Biochemist: What is the target, and what is the starting design?

Structural biologist: The target is a bacterial winged helix-turn-helix transcriptional regulator, possibly just one domain of it. The design is a 63-residue minibinder. All structures and outcomes here are predictions from a structural model, plausible but unconfirmed by measurement.

Target: MASALPADEVETLAQTFKALADETRLKILWALEKREMCVCDLAAMLGLTESAVSHQLRLLRNLQLVSNRRNGVVLYYRLTDNHVSQLINITLEHLRD

Starting design: SSELERVEERLREQEEKAKAYAAKLDYKEENGIKVPFEEQLALADMYDEVDALLARVKELEAQ

Backbone model:
Amino acid sequence: MASALPADEVETLAQTFKALADETRLKILWALEKREMCVCDLAAMLGLTESAVSHQLRLLRNLQLVSNRRNGVVLYYRLTDNHVSQLINITLEHLRD
Amino acid sequence: SSELERVEERLREQEEKAKAYAAKLDYKEENGIKVPFEEQLALADMYDEVDALLARVKELEAQ
Repeated sequence: MASALPADEVETLAQTFKALADETRLKILWALEKREMCVCDLAAMLGLTESAVSHQLRLLRNLQLVSNRRNGVVLYYRLTDNHVSQLINITLEHLRD
Repeated sequence: SSELERVEERLREQEEKAKAYAAKLDYKEENGIKVPFEEQLALADMYDEVDALLARVKELEAQ
């Protein structure tokens, strides 16, 4: 019998792709690949409100796609690891041929 | 200008809805209630809509 992907992993995988299927969230993840950034930096770079960026990061953090660290009163965000970057880049590679 | 006023009203309304929804999710987290993924996604999508409306306001103000 072939090994089926456990139901909880199927659910988490689908949720991850739903989160990635959004232009704003993709732009945030791409910016964070370059360097660690706070909400204000991301909002300024992307032309978005800080409130919107903060709530996008909340979703991404809950999925463990981004992590934060505190420096004083400011939270700085980064990609949790390089797997998200790899996923985006390999997809782009495929689309560009 | 009439279109600007309509979009500004929509922006205000959408922002109020998003803030109210966020407060409900904050309440759940503060009280140890798990927030389902679909609710987290809905909140993020509400803020996408807020930003789209704000971008439209900026376009109309530049005319």

Biochemist: Where does the binder sit?

Structural biologist: On a mostly helical site, where the target's L59 and L63 offer nonpolar surface near Q15, K18 and N62. The site continues past R58, Q56 and H55 to S51, A52 and loop residue T49, with D22, T24 and R25 alongside. The binder's second helix makes most of the contacts, while its first reaches R58.

Biochemist: What does L43D do?

Structural biologist: The binder's L43, in the second helix, rests against the target's H55. The mutant is far less likely to bind, by the model, and has no reliable pose. Aspartate probably covers the histidine ring poorly and is costly to strip of water. We keep the starting sequence as the working design.

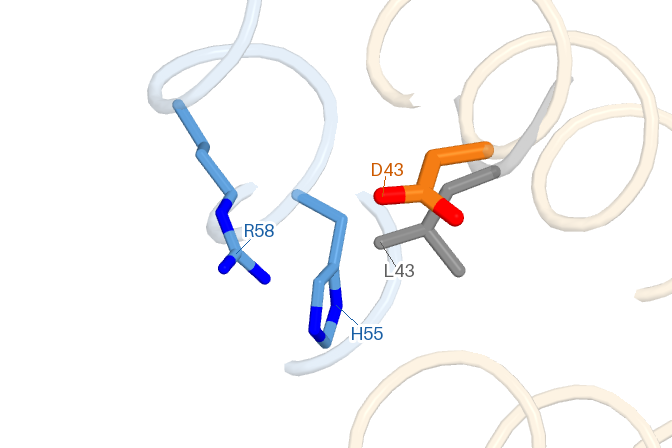
L43D overlaid on the earlier pose near the target's H55 and R58, with the old side chain gray, the new one orange and target residues blue. Here and below, any dashes link polar atoms that lie close in one sampled model; the text goes by what most predictions agree on, which may be fewer bonds.

Biochemist: How about A44I with D51A?

Structural biologist: Both are in the second helix. A44 touches the target's L59 and makes a backbone hydrogen bond to Q56, while D51 lies against the target's L48 and hydrogen-bonds to T49. The calculation sees essentially no difference, so neither is kept. I44 packs against the target's H55, Q56 and L59, but A51 has no lasting contact. Elsewhere, the binder's E29 gains contacts, including with R61 and N62, while its E38 and D45 lose their salt bridges. These shifts may cancel out.

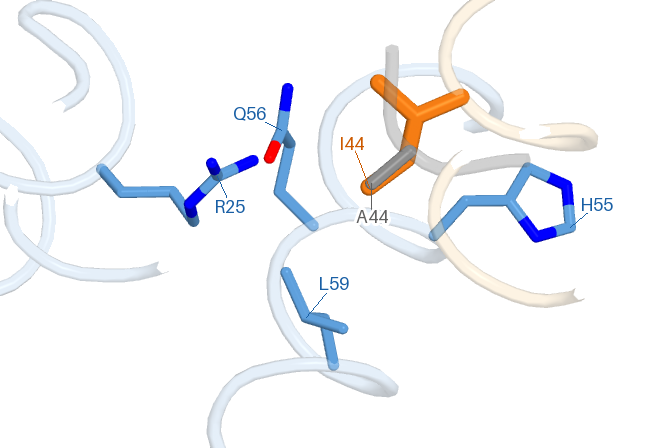
A44I with the target's R25, H55, Q56 and L59.

Biochemist: And L25E together with F37Y?

Structural biologist: L25, in the first helix, only grazes the target's R58. F37, in the second, nestles among the target's Q15, K18, L59 and L63. The pair brings a large predicted loss, with no dependable placement. A hydroxyl might be awkward beside those leucines, or a charge unwelcome at position 25, but the effects can't be separated.

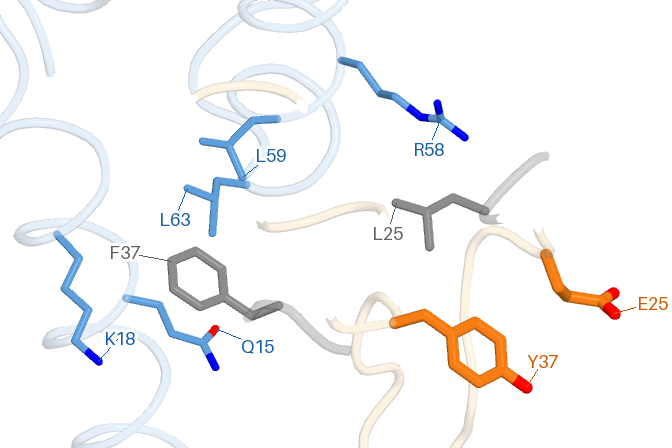
F37Y and L25E overlaid on the earlier pose, with the target's Q15, K18, R58, L59 and L63.

Biochemist: What happens with L41Q?

Structural biologist: L41, a turn beyond F37, leans on the target's K18. The calculation disfavors this mutant and leaves its pose uncertain. Lysine has a long hydrocarbon stem, which leucine probably covers better than a polar amide can.

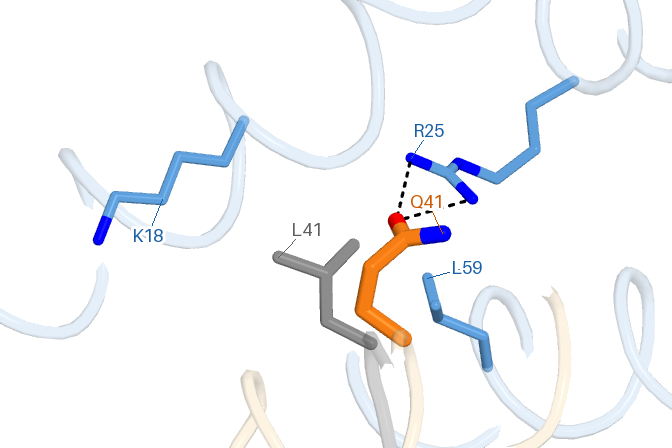
L41Q beside the target's K18, R25 and L59.

Biochemist: Suppose we combine E29D and F37V.

Structural biologist: E29, in the first helix, forms a salt bridge with the target's R58, and F37 covers the patch around L59 and L63. This is expected to be a weaker binder, and the model cannot place it securely. Both side chains get shorter, so either could fall short of its partners.

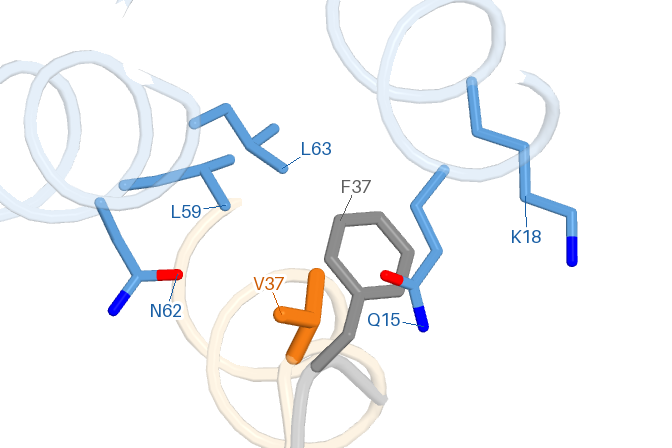
F37V with the target's Q15, K18, L59, N62 and L63.

Biochemist: What about F37Q alone?

Structural biologist: That removes the ring lying against the target's Q15, K18, L59 and L63. The predicted loss is large, and no convincing pose emerges. Since this is a single change, it points directly at position 37, where a broad nonpolar face seems to suit the target's leucines much better than an amide.

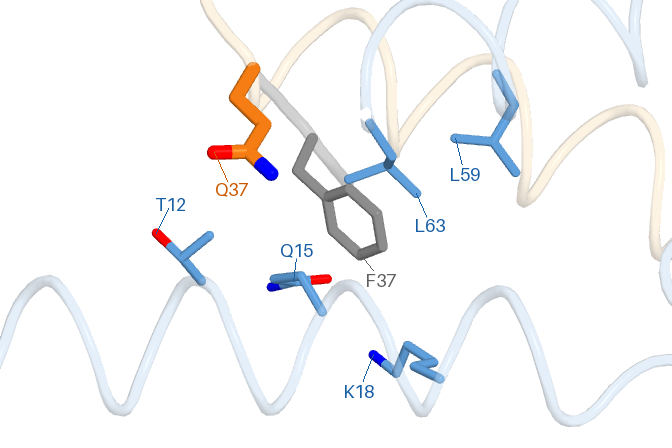
F37Q among the target's T12, Q15, K18, L59 and L63.

Biochemist: How do A22L and E29L fare together?

Structural biologist: Both are in the first helix, where A22 just brushes the target's H55 and R58, and E29 pairs with R58. By the model, the mutant is less likely to bind, and its position is unsettled. Leucine could crowd position 22 or be a poor neighbor for arginine at 29. Either might be responsible.

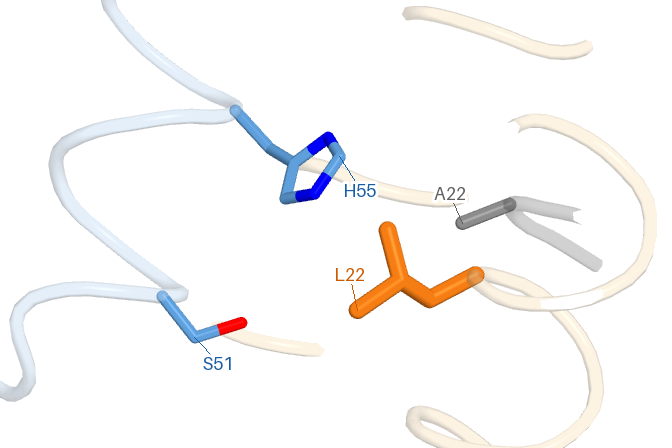
A22L near the target's S51 and H55.

Biochemist: And E29S by itself?

Structural biologist: It gives up that same salt bridge to the target's R58, and the prediction is about level with the working design. S29 hydrogen-bonds to R58 instead, which suggests that the charge here is dispensable when a polar contact remains. The binder's D26 also offers R58 an acidic partner. We stay with E29.

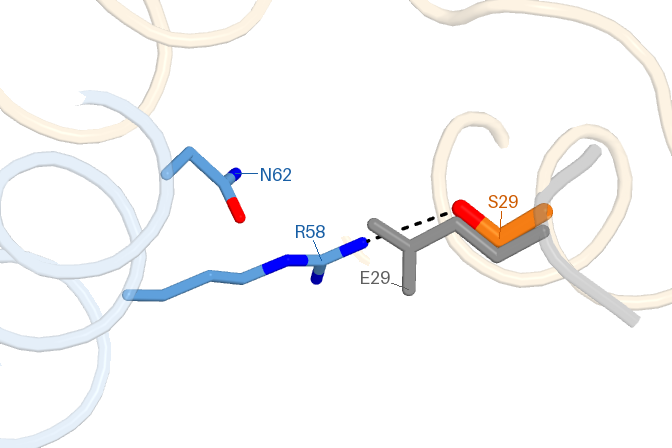
E29S with the target's R58 and N62.

Biochemist: What does D45W do?

Structural biologist: D45, in the second helix, makes a salt bridge with the target's R25 but also sits near the like-charged D22. The result is a predicted loss, without a trustworthy pose. Any relief from repulsion is probably outweighed by losing the salt bridge or forcing a bulky ring between charged residues.

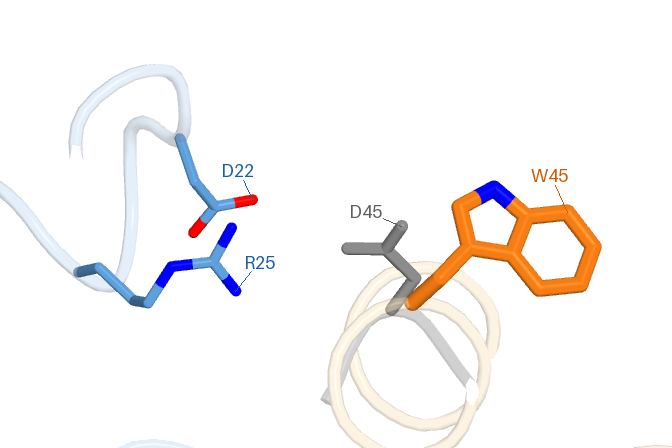
D45W beside the target's D22 and R25.

Biochemist: How about Q40Y with Y47W?

Structural biologist: Both are in the second helix. Q40 touches and hydrogen-bonds to the target's N62, and Y47 lies across S51, A52 and H55. The calculation favors this mutant, which becomes the working design. Y40 spreads over the target's R58, L59 and N62, while W47 keeps the tyrosine's packing and adds a hydrogen bond to H55. The binder's L41 also reaches L59, although its A44 loses contact with Q56 and L59. The larger rings plausibly bury more surface, but neither change can be credited alone.

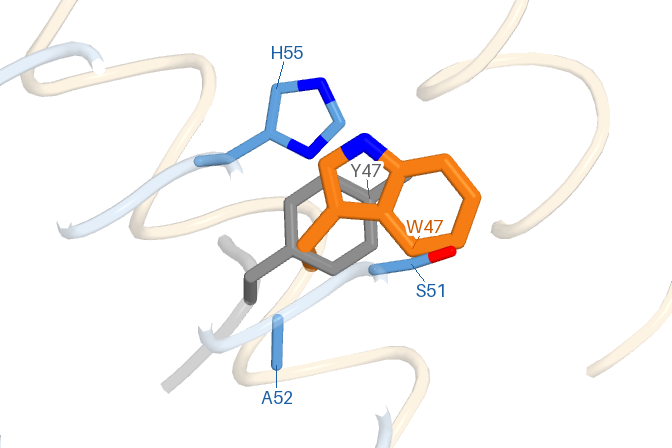
Y47W with the target's S51, A52 and H55.

Biochemist: From there, what about D26L and L43Y?

Structural biologist: D26, in the first helix, forms a salt bridge with the target's R58, and L43 now touches both H55 and R58. The mutant is expected to be a much weaker binder, with no credible pose. Losing the charge pair could explain it, as could crowding by tyrosine.

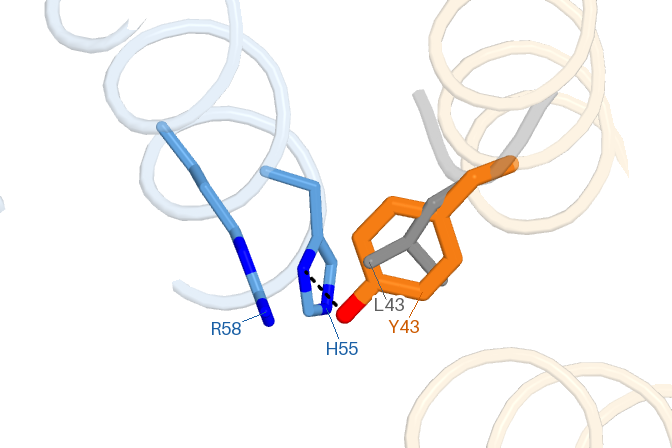
L43Y near the target's H55 and R58.

Biochemist: And the binder's D48L?

Structural biologist: D48, in the second helix, hydrogen-bonds to the target's Q56 and lies close to the acidic D22. The predicted gain is large, so this joins Y40 and W47 in the working design. The new leucine packs against the target's T24 and Q56. The binder's A44 regains its backbone hydrogen bond to Q56, and its L41 settles against K18. Leucine likely removes both the repulsion and the cost of burying a charge, while covering the carbon-rich parts of polar neighbors.

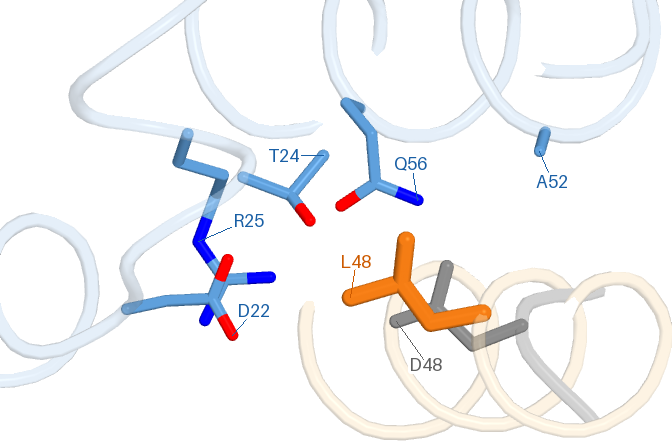
The binder's D48L with the target's D22, T24, R25, A52 and Q56.

Biochemist: What happens with L25K?

Structural biologist: L25 has only glancing contact with the target's R58. The calculation strongly disfavors the change. K25 puts a positive charge near that arginine, so repulsion is a reasonable guess. But the mutant with glutamate here also fared badly, albeit alongside F37Y, so the leucine itself may matter, perhaps by supporting the binder's fold.

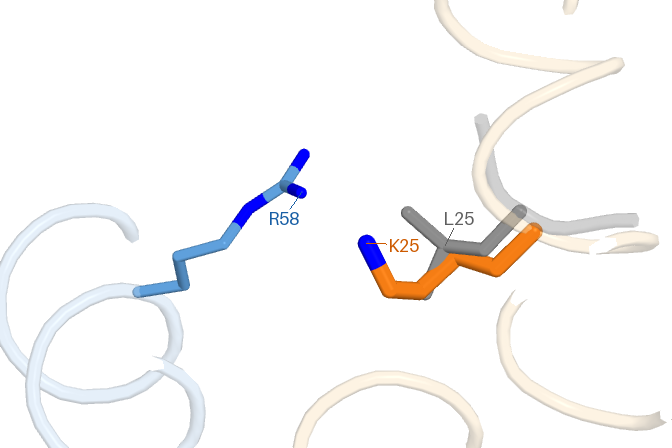
L25K beside the target's R58.

Biochemist: Suppose we pair E29M with F37R.

Structural biologist: Those replace the acid paired with the target's R58 and the ring set among Q15, K18, L59 and L63. Binding is far less likely, by the model. M29 hardly meets R58, while R37 hydrogen-bonds to the target's T12 and touches Q15, leaving the leucines. Lost nonpolar packing would fit the F37Q result, though E29M may contribute.

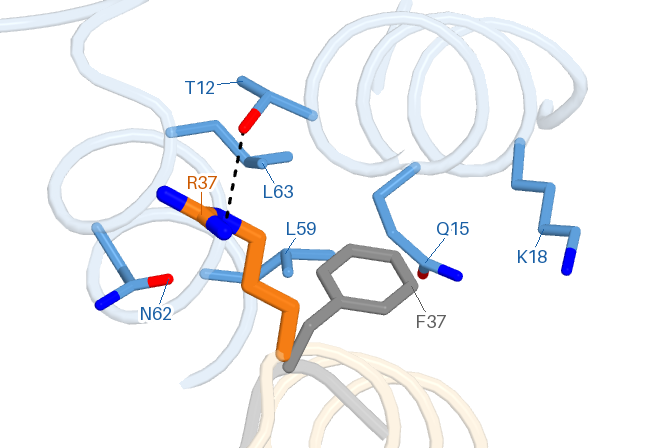
F37R with the target's T12, Q15, K18, L59, N62 and L63.

Biochemist: How do L43S and A44S fare together?

Structural biologist: L43 lies on the target's H55, and A44 fits against Q56 and L59, with its backbone hydrogen bond to Q56. This is a large predicted loss, and no pose is well supported. The serines probably give up nonpolar packing and may loosen the helix, though their shares are unknown.

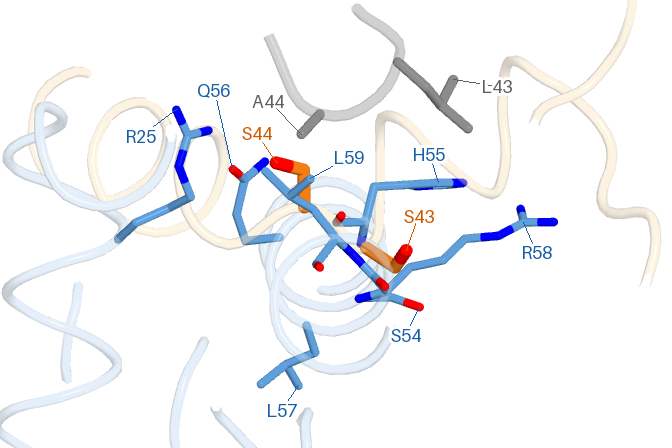
A44S and L43S overlaid on the earlier pose, with the target's R25 and S54 through L59.

Biochemist: And A44F?

Structural biologist: It replaces the methyl group tucked against the target's Q56 and L59. The model expects a much weaker binder and cannot settle on a placement. Isoleucine was tolerated here in an earlier background, alongside D51A, so there seems to be some room, but probably too little for a rigid ring.

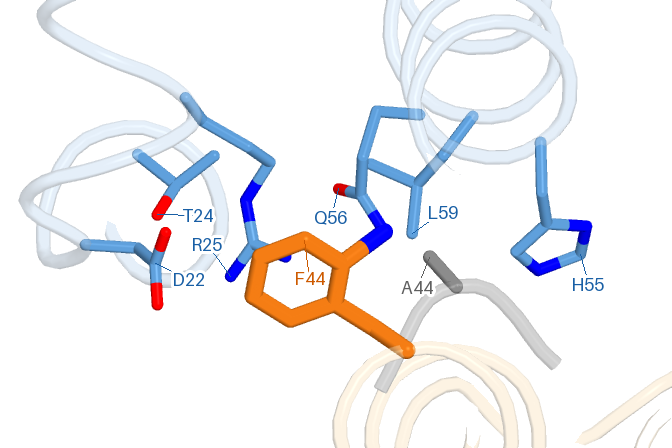
A44F among the target's D22, T24, R25, H55, Q56 and L59.

Biochemist: What does E9R do?

Structural biologist: E9, in the first helix, has no persistent contact with the target. The prediction is essentially unchanged, and we keep E9. Arginine makes no lasting contact either, so the charge reversal is presumably too remote to matter.

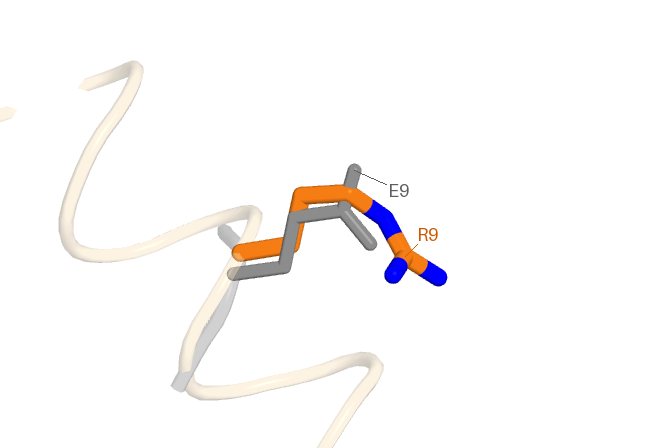
E9R, with no target residue close enough to be drawn.

Biochemist: Which design comes out best overall?

Structural biologist: The one carrying Q40Y, Y47W and D48L. It has a confidently modelled interface and is predicted to be far more likely to bind than the start.

Final design: SSELERVEERLREQEEKAKAYAAKLDYKEENGIKVPFEEYLALADMWLEVDALLARVKELEAQ

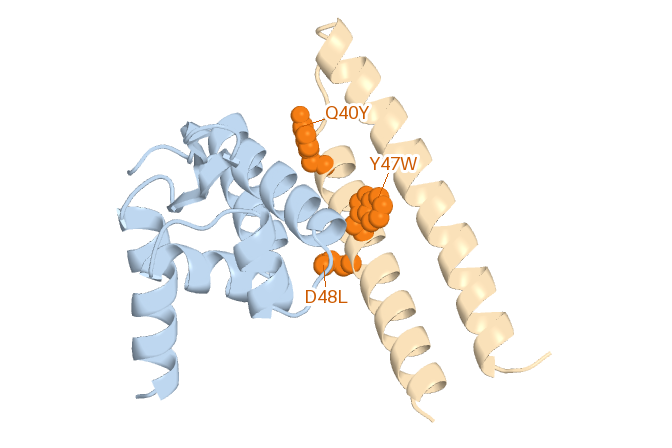
The final complex, with the target pale blue, the binder pale orange and the side chains that differ from the start as orange spheres.

Biochemist: So what does this target want from a binder?

Structural biologist: The predictions favor a largely nonpolar face on the binder's second helix. That means phenylalanine at 37 against the target's L59 and L63, leucine at 41 along K18, leucine at 43 on H55, and a compact residue at 44. As a pair, Y40 and W47 are favored for covering the target's surface from N62 to S51. The clearest single gain comes from leucine at binder position 48, against T24 and Q56.

Around that face, the favored design keeps the binder's D26, E38 and D45 opposite the target's R58, K18 and R25, though only D45 is changed on its own. Position 29 accepts glutamate or serine. The predictions argue against polar replacements at binder positions 37, 41 and 43, bulky rings at 44 and 45, lysine at 25, and an acid at 48 beside the target's D22.